Redesigning a minibinder against a putative bacterial gamma-glutamylcyclotransferase

Target sequence: MELLFVYGTLREPAIQKKIFGRIIPGSPGVLHGYKISSKEFTDGIYPVIFPQEMDIVKGMVLEVTSSELSNCDEYEGDGYTRFKVTLESGKTAWVYTDVAFG

Starting binder, 92 residues: LNKLNRKPSKKEVIELHELMQKYYLRIRNSKSSEEAAEIRIEGLGVLLEKLIEGKMSAKLFLKYMKEARGIEDNPELRELYERAIEVVEANQ

Backbone model:
Amino acid sequence: MELLFVYGTLREPAIQKKIFGRIIPGSPGVLHGYKISSKEFTDGIYPVIFPQEMDIVKGMVLEVTSSELSNCDEYEGDGYTRFKVTLESGKTAWVYTDVAFG
Amino acid sequence: LNKLNRKPSKKEVIELHELMQKYYLRIRNSKSSEEAAEIRIEGLGVLLEKLIEGKMSAKLFLKYMKEARGIEDNPELRELYERAIEVVEANQ
Repeated sequence: MELLFVYGTLREPAIQKKIFGRIIPGSPGVLHGYKISSKEFTDGIYPVIFPQEMDIVKGMVLEVTSSELSNCDEYEGDGYTRFKVTLESGKTAWVYTDVAFG
Repeated sequence: LNKLNRKPSKKEVIELHELMQKYYLRIRNSKSSEEAAEIRIEGLGVLLEKLIEGKMSAKLFLKYMKEARGIEDNPELRELYERAIEVVEANQ
């Protein structure tokens, strides 16, 4: 099982059902040293994160399988990538970030 | 050749995030404001080296420098970030 920290559409039950085939209750999580903002994409306005030592991002922590994580990679597409972070709880989780910044 | 318009690669983005997390922890664990400033100067140097070596896009470098400048209370460090921004923008 992997931990996934989500701060955008992957928090939504409808999206989880589509991507995971199930709704994952998750738990609250906090990521320090990052700020969250809104970015306009072709198909809508979505949150993005960027390093900022004075800020935090609040989100959800989902327990997912490796297969479910691969489905997330496909859903997020070429405009996003994931990396490991240490959450406020001390747990290690994956998180997605946009690549283009633009 | 337009370096400012080069989009960052996934590798560059991942490496920036990994580096920034290491510096965040070192700064949070520092024993003084002087030590924290030294760590921030070290971080700037590492990012500048990556830029010079072509391992980091100017777009990503400038994004980070401008964010760091925006929250920096130390006037000497603010000036250092500002000069780095000016040099990179002038060379693009």

All structures and binding outcomes here are computed predictions, and none has been checked by experiment.

1. The first variant is I14L, in binder helix 1, where the isoleucine rests against target T81. Following this edit, the target is predicted to be bound less well than by the parent sequence, for now the starting binder. Leucine keeps T81 and reaches target F83, and binder H17 gains a hydrogen bond to target T97. However, binder V13 loses target F101, and binder K59 loses its hydrogen bond to the target A100 backbone. The differently branched side chain may nudge its neighbors out of place. I14 stays.

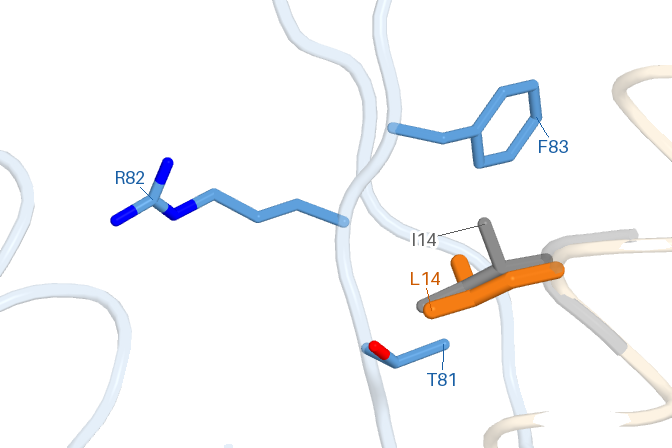
I14L beside target T81, R82 and F83, with the old side chain in gray, the new one in orange and target residues in blue. In every panel, a dashed line is a polar contact in that particular model; the text counts only contacts that most of the models share.

2. L16K changes a helix 1 leucine that leans on target F50. With lysine introduced, predicted affinity falls sharply, and no reliable bound arrangement emerges. The likely problem is a charge placed where a hydrophobic side chain covered an aromatic ring. The edit is dropped.

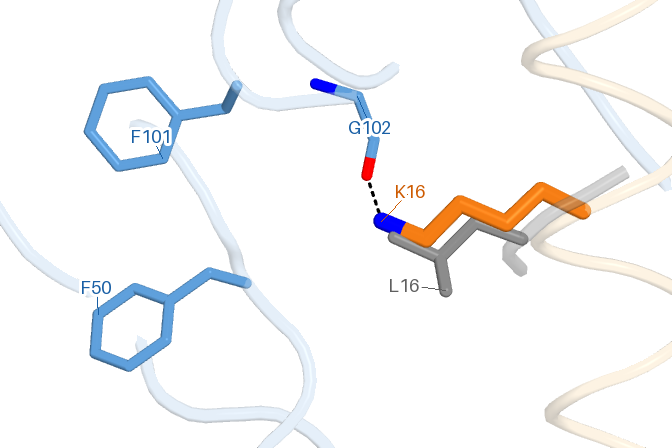
L16K with target F50, F101 and G102.

3. H17L/Q21K alters neighboring turns of helix 1. Binder H17 hydrogen-bonds to target Y34 and touches P51, F83 and T97, while binder Q21 meets target V85 and hydrogen-bonds to the K84 backbone. Predicted binding with this pair worsens greatly, leaving no trustworthy complex to inspect. Losing the ring or swapping the amide for a charge could each be responsible. Neither edit is kept.

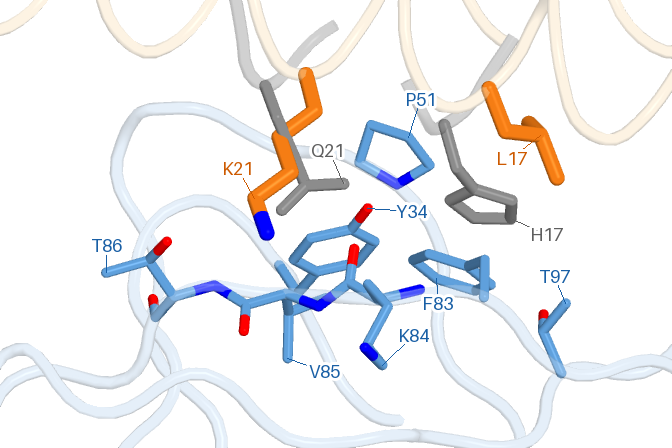
H17L/Q21K laid onto the parent's pose, near target Y34, P51, F83, K84 and V85.

4. H17F/M20Y replaces the same histidine, along with a helix 1 methionine that touches only target P51. If these edits are introduced, the predicted verdict is improvement. F17 gives up the hydrogen bond but keeps the histidine's neighbors and adds target F50 and F101. Y20 spreads over target G33, Y34, P51 and E53, hydrogen-bonding to the G33 and E53 backbones. Larger rings plausibly cover this aromatic patch better, outweighing the backbone hydrogen bonds lost by binder K10 and K59, though the credit cannot be divided between the edits. This becomes the parent sequence.

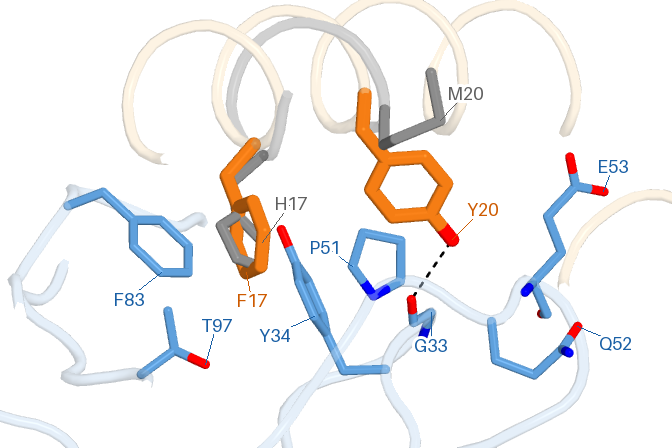
H17F/M20Y with target G33, Y34, P51, E53, F83 and T97.

5. I71S is in helix 3, where the isoleucine lies against target Q52 and M54. The edit is worth a look because it leaves predicted binding about where it was. Serine trades those contacts for a hydrogen bond to Q52, and binder K10 recovers its bond to the target Y80 backbone. Hydrophobic bulk seems dispensable beside this loop. The parent sequence is unchanged.

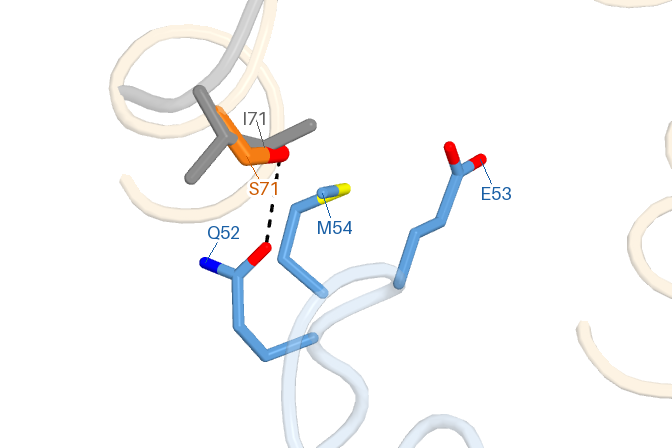
I71S beside target Q52, E53 and M54.

6. V13A/R40E changes a helix 1 valine nestled against target T81, V99 and F101, and a helix 2 arginine that forms a salt bridge with target E53. Following these edits, the target is expected to be bound far more weakly, and the binder cannot be placed with confidence. Alanine could leave a gap, and glutamate could repel E53; either might be enough. Both are discarded.

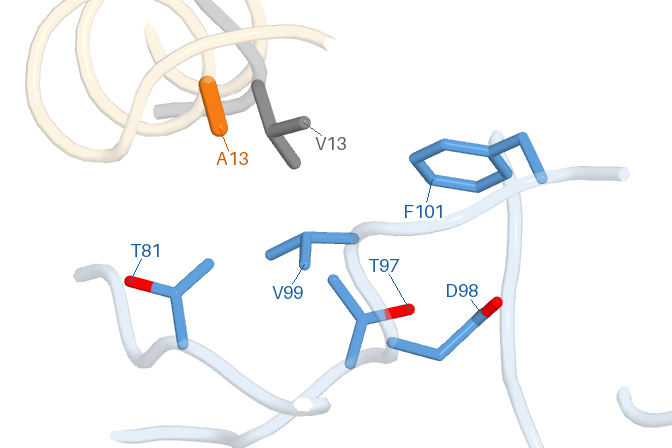
V13A laid onto the parent's pose, near target T81, V99 and F101.

7. Y64A replaces a helix 3 tyrosine that sits against target F50 and P51. With alanine introduced, computed affinity drops steeply. The methyl group only grazes F50, and binder Y20 loses its packing with target E53. The tyrosine ring probably both covers F50 and P51 and supports the neighboring binder side chains. Y64 stays.

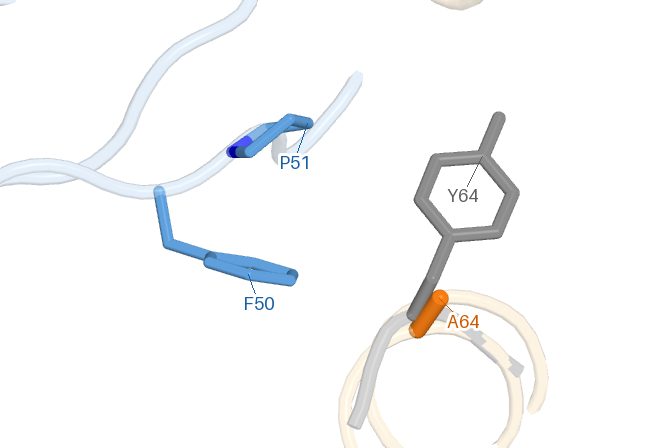
Y64A with target F50 and P51.

8. Y20A/Q21D/Y24E/K63E spans helices 1 and 3. In the parent sequence, Y20 lies along target G33, Y34, P51 and E53; Q21 touches target Y34 and V85; Y24 covers target H32, G33 and E53; and K63 meets target F50 and F101. Modelled binding with this set is much worse, with no dependable docking. Removing two rings while adding three acids, one near target E53, offers several possible causes. None of the edits is retained.

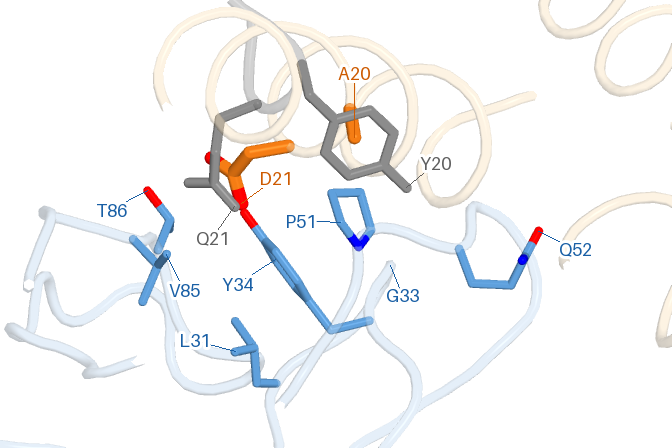
Q21D and Y20A with target G33, Y34, P51, V85 and T86.

9. Q21K now comes alone, replacing the glutamine next to target Y34 and V85. If it is introduced, the predicted verdict is severe impairment, without a credible complex. The site seems to suit a neutral amide better than a positive charge, perhaps because lysine is hard to keep solvated there and target K84 is nearby. This edit could explain variant 3 by itself, so the effect of H17L remains unknown. Q21 stays.

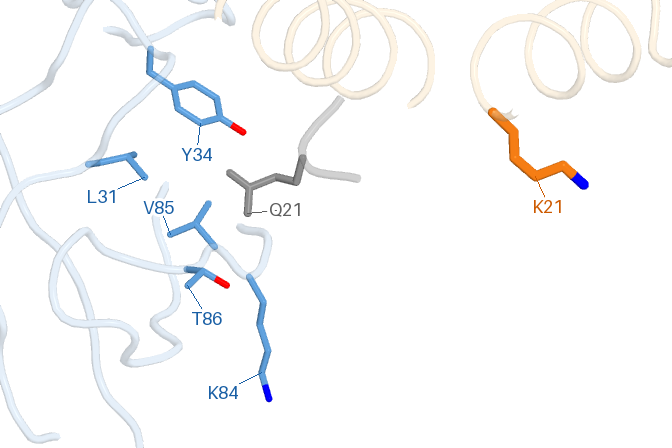
Q21K laid onto the parent's pose, near target Y34, K84, V85 and T86.

10. L16F returns to the binder leucine on target F50. It is worth a look because it improves predicted binding. Phenylalanine contacts both F50 and P51, and binder K10 regains its hydrogen bond to the target Y80 backbone. Meanwhile, binder F17 lets go of F50, and binder Y20 loses its bond to the target E53 backbone. Given the lysine result, this position appears to reward a broad nonpolar face. L16F joins the parent sequence.

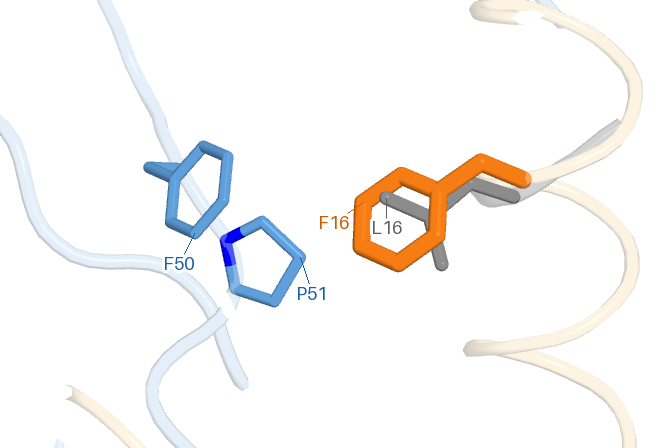
L16F against target F50 and P51.

11. G43M/E67S/I71S/E72S includes two residues with no lasting target contact, G43 in helix 2 and E72 in a loop. In helix 3, E67 forms a salt bridge with target K35, touches F50 and hydrogen-bonds to Q52, while I71 meets target Q52 and M54. Following these edits, the target is predicted to be bound better. S67 hydrogen-bonds to Q52 and the P51 backbone, S71 merely brushes the loop, and M43 and S72 still make no lasting contact. The K35 salt bridge is gone, as is binder Q21's bond to the target K84 backbone. The contacts do not clearly explain the gain, and I71S alone was neutral earlier. Methionine might steady helix 2, or fewer acids near target E53 might help. All four edits carry forward.

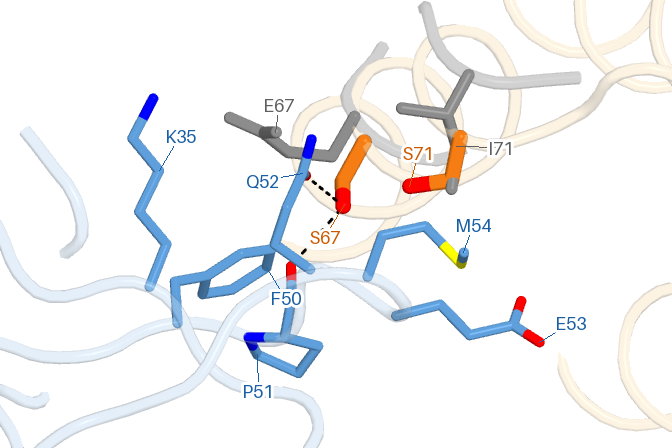
E67S and I71S with target K35, F50, P51, Q52, E53 and M54.

12. V13N/R28K/K59R/Y64H again involves helices 1 and 3. V13 contacts target T81, V99 and F101, R28 skims target H32, K59 rests on target F101, and Y64 covers target F50 and P51. With this set introduced, predicted affinity falls. N13 hydrogen-bonds to the V99 backbone but loses T81 and F101. K28 makes no consistent contact, R59 only grazes target A100, and H64 keeps just F50. Binder K10 also loses its salt bridge to target D78 and its bond to the Y80 backbone, and binder F17 loses F101. Thinner nonpolar coverage is a plausible collective cause. The set is dropped.

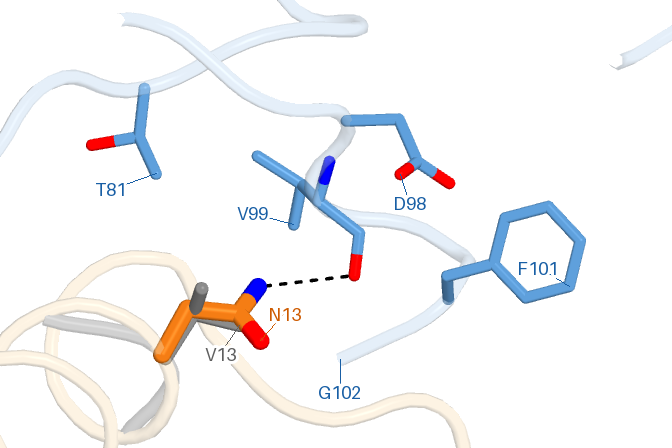
V13N with target T81, V99 and F101.

13. Q21K/R28W/R40V/K59L replaces the glutamine now hydrogen-bonded to target Y34, the arginine skimming target H32, the arginine paired with target E53 and the lysine on target F101. Predicted binding with these edits worsens drastically, and no convincing bound structure appears. Q21K was very damaging alone, so little can be learned about the other three. The parent sequence stands.

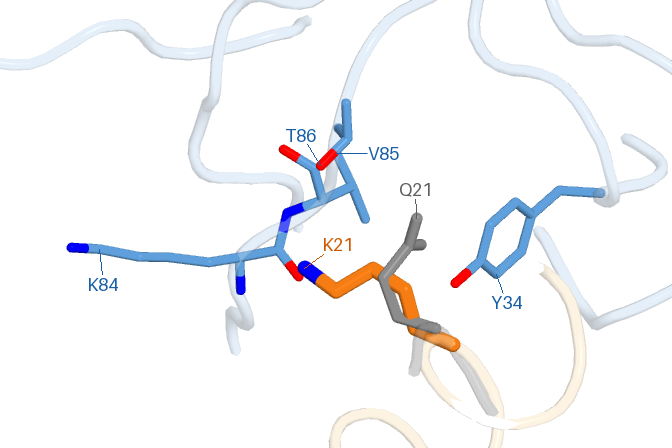
Q21K laid onto the parent's pose, beside target Y34, K84, V85 and T86.

14. In F16I/Y24S/L25S/K63F, the outgoing residues are F16 on target F50 and P51, Y24 on target H32, G33 and E53, L25 on target T86, and K63 on target F50 and F101. If these edits are introduced, the computed verdict is major impairment, with the binder's placement left uncertain. Helix 1 loses much of its nonpolar surface, and a new ring on helix 3 may either fail to compensate or crowd the site. Nothing is carried forward.

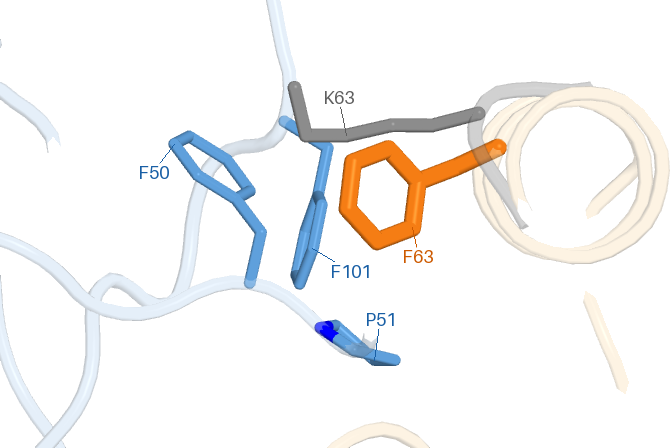
K63F with target F50, P51 and F101.

15. F16L/Y20L/K59A/L60S changes F16 on target F50 and P51, Y20 along target G33, Y34 and P51, and two helix 3 residues: K59 on target F101, and L60 on target F50 and F101. The set is worth a look because it greatly impairs predicted binding. The binder shifts, leaving L16 on F101, L20 on P51 alone and A59 without a regular partner. New backbone hydrogen bonds, from S60 to F101 and from binder Q21 to target T86, do not rescue it, and binder K10 loses target D78 and Y80. The larger side chains probably hold the binder in register together. All four are kept as they were.

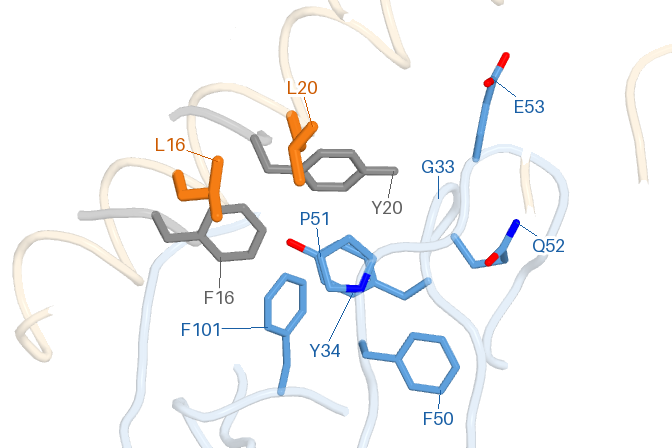
Y20L and F16L with target G33, Y34, F50, P51 and F101.

16. Y20A/Q21K replaces the binder residues that hydrogen-bond to the target G33 backbone and to target Y34, respectively. Following this pair, the target is predicted to be bound much less well. A20 touches only target P51, and K21 hardly reaches target K84. Binder Y24 slides from target H32 toward P51 and Q52, perhaps into the vacated space. With Q21K present, the separate cost of Y20A is unclear. Neither is adopted.

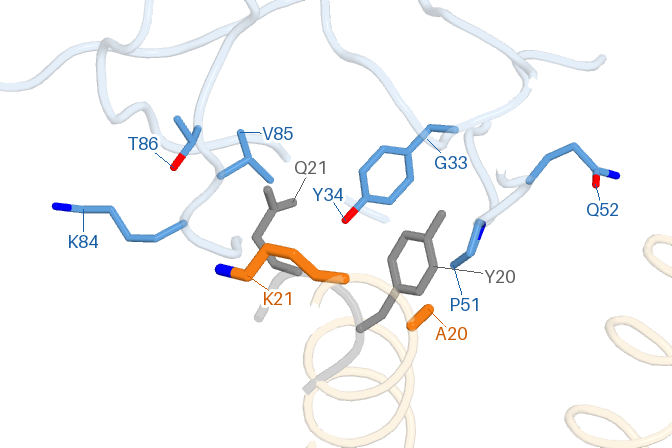
Y20A/Q21K with target G33, Y34, P51, K84 and V85.

17. S67A changes the helix 3 serine that hydrogen-bonds to target Q52 and the P51 backbone. With alanine introduced, predicted affinity holds about steady. The bonds disappear and the methyl group settles against target F50. Either small residue seems adequate, which suggests that serine's hydrogen bonds were not the key to variant 11. The parent sequence keeps S67.

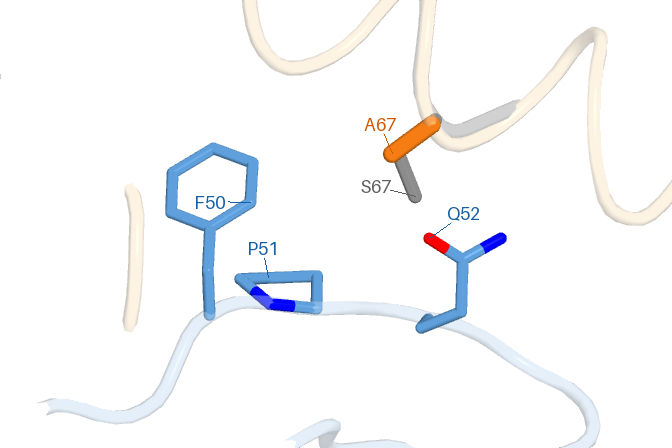
S67A beside target F50, P51 and Q52.

18. F17Y adds a hydroxyl to the binder ring lying among target Y34, P51, F83, T97 and F101. Modelled binding with this edit stays roughly level. Tyrosine keeps all of these except F101, while binder K10 and V13 lose target T81. The ring appears to do the work, with the hydroxyl tolerated but unrewarded. F17 stays.

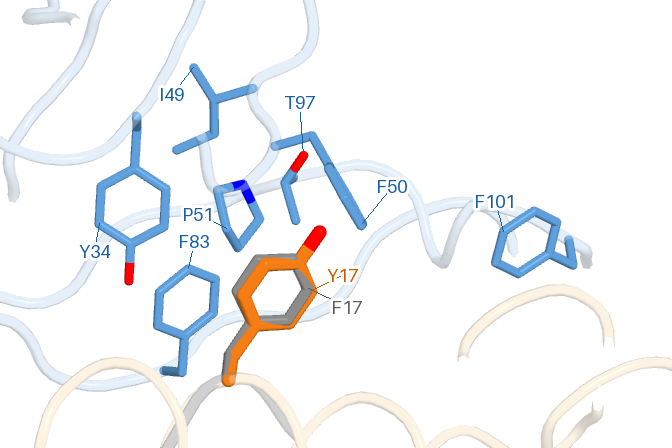
F17Y among target Y34, P51, F83, T97 and F101.

19. Y20M/S71E restores the original methionine in place of the tyrosine on target G33, Y34 and P51, and changes the serine that brushes target Q52, E53 and M54. If both are introduced, the predicted verdict is heavy impairment. M20 reaches only P51, binder Y64 loses P51, and binder Y24 loses target H32. E71 hydrogen-bonds to the E53 and M54 backbones but brings its negative charge close to that of E53. The lost ring and the repulsion may both contribute. The pair is dropped.

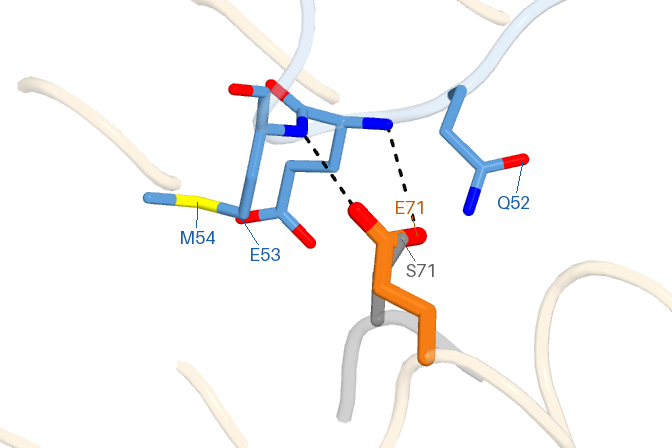
S71E beside target Q52, E53 and M54.

The best design overall is variant 11, carrying L16F/H17F/M20Y/G43M/E67S/I71S/E72S. It has a confidently modelled interface and is predicted to bind far better than the starting binder.

Final sequence: LNKLNRKPSKKEVIEFFELYQKYYLRIRNSKSSEEAAEIRIEMLGVLLEKLIEGKMSAKLFLKYMKSARGSSDNPELRELYERAIEVVEANQ

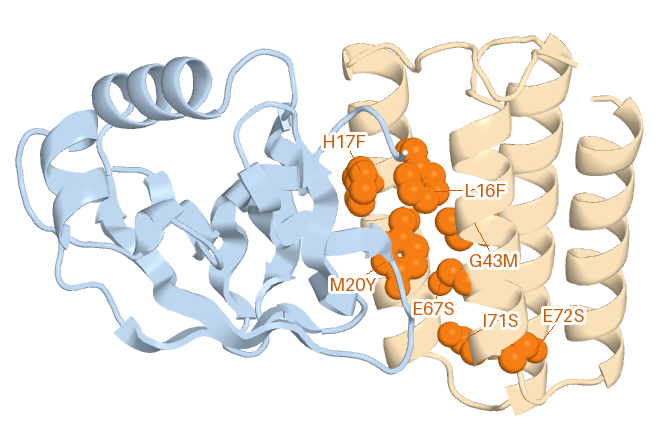
The whole final complex, with the target in pale blue, the binder in pale orange and side chains that differ from the start as orange spheres.

For this target, the predictions favor aromatic coverage of the patch around its Y34, F50, P51 and F83, supplied by binder F16, F17, Y20 and Y64. The evidence is most direct at 16, where phenylalanine beats leucine and lysine does badly, and at 64, where alanine is very costly. Position 17 takes phenylalanine or tyrosine. Tyrosine at 20 adds a bond to the target G33 backbone, and every variant removing it fares much worse, though always with other edits present.

Around that core, the predictions favor neutral glutamine at binder position 21 and isoleucine over leucine at 14. Binder V13, Y24, K59, L60 and K63 extend the packing, while K10 and R40 pair with target D78 and E53. These are sensible to keep, although none was changed alone. There is more freedom at binder 67, which accepts serine or alanine, and at 71, which accepts serine or isoleucine.

The clearest things to avoid are lysine at binder 16 or 21 and stripping the ring from 64. Combined edits also argue against acids facing target E53, and against giving up nonpolar coverage in exchange for extra hydrogen bonds.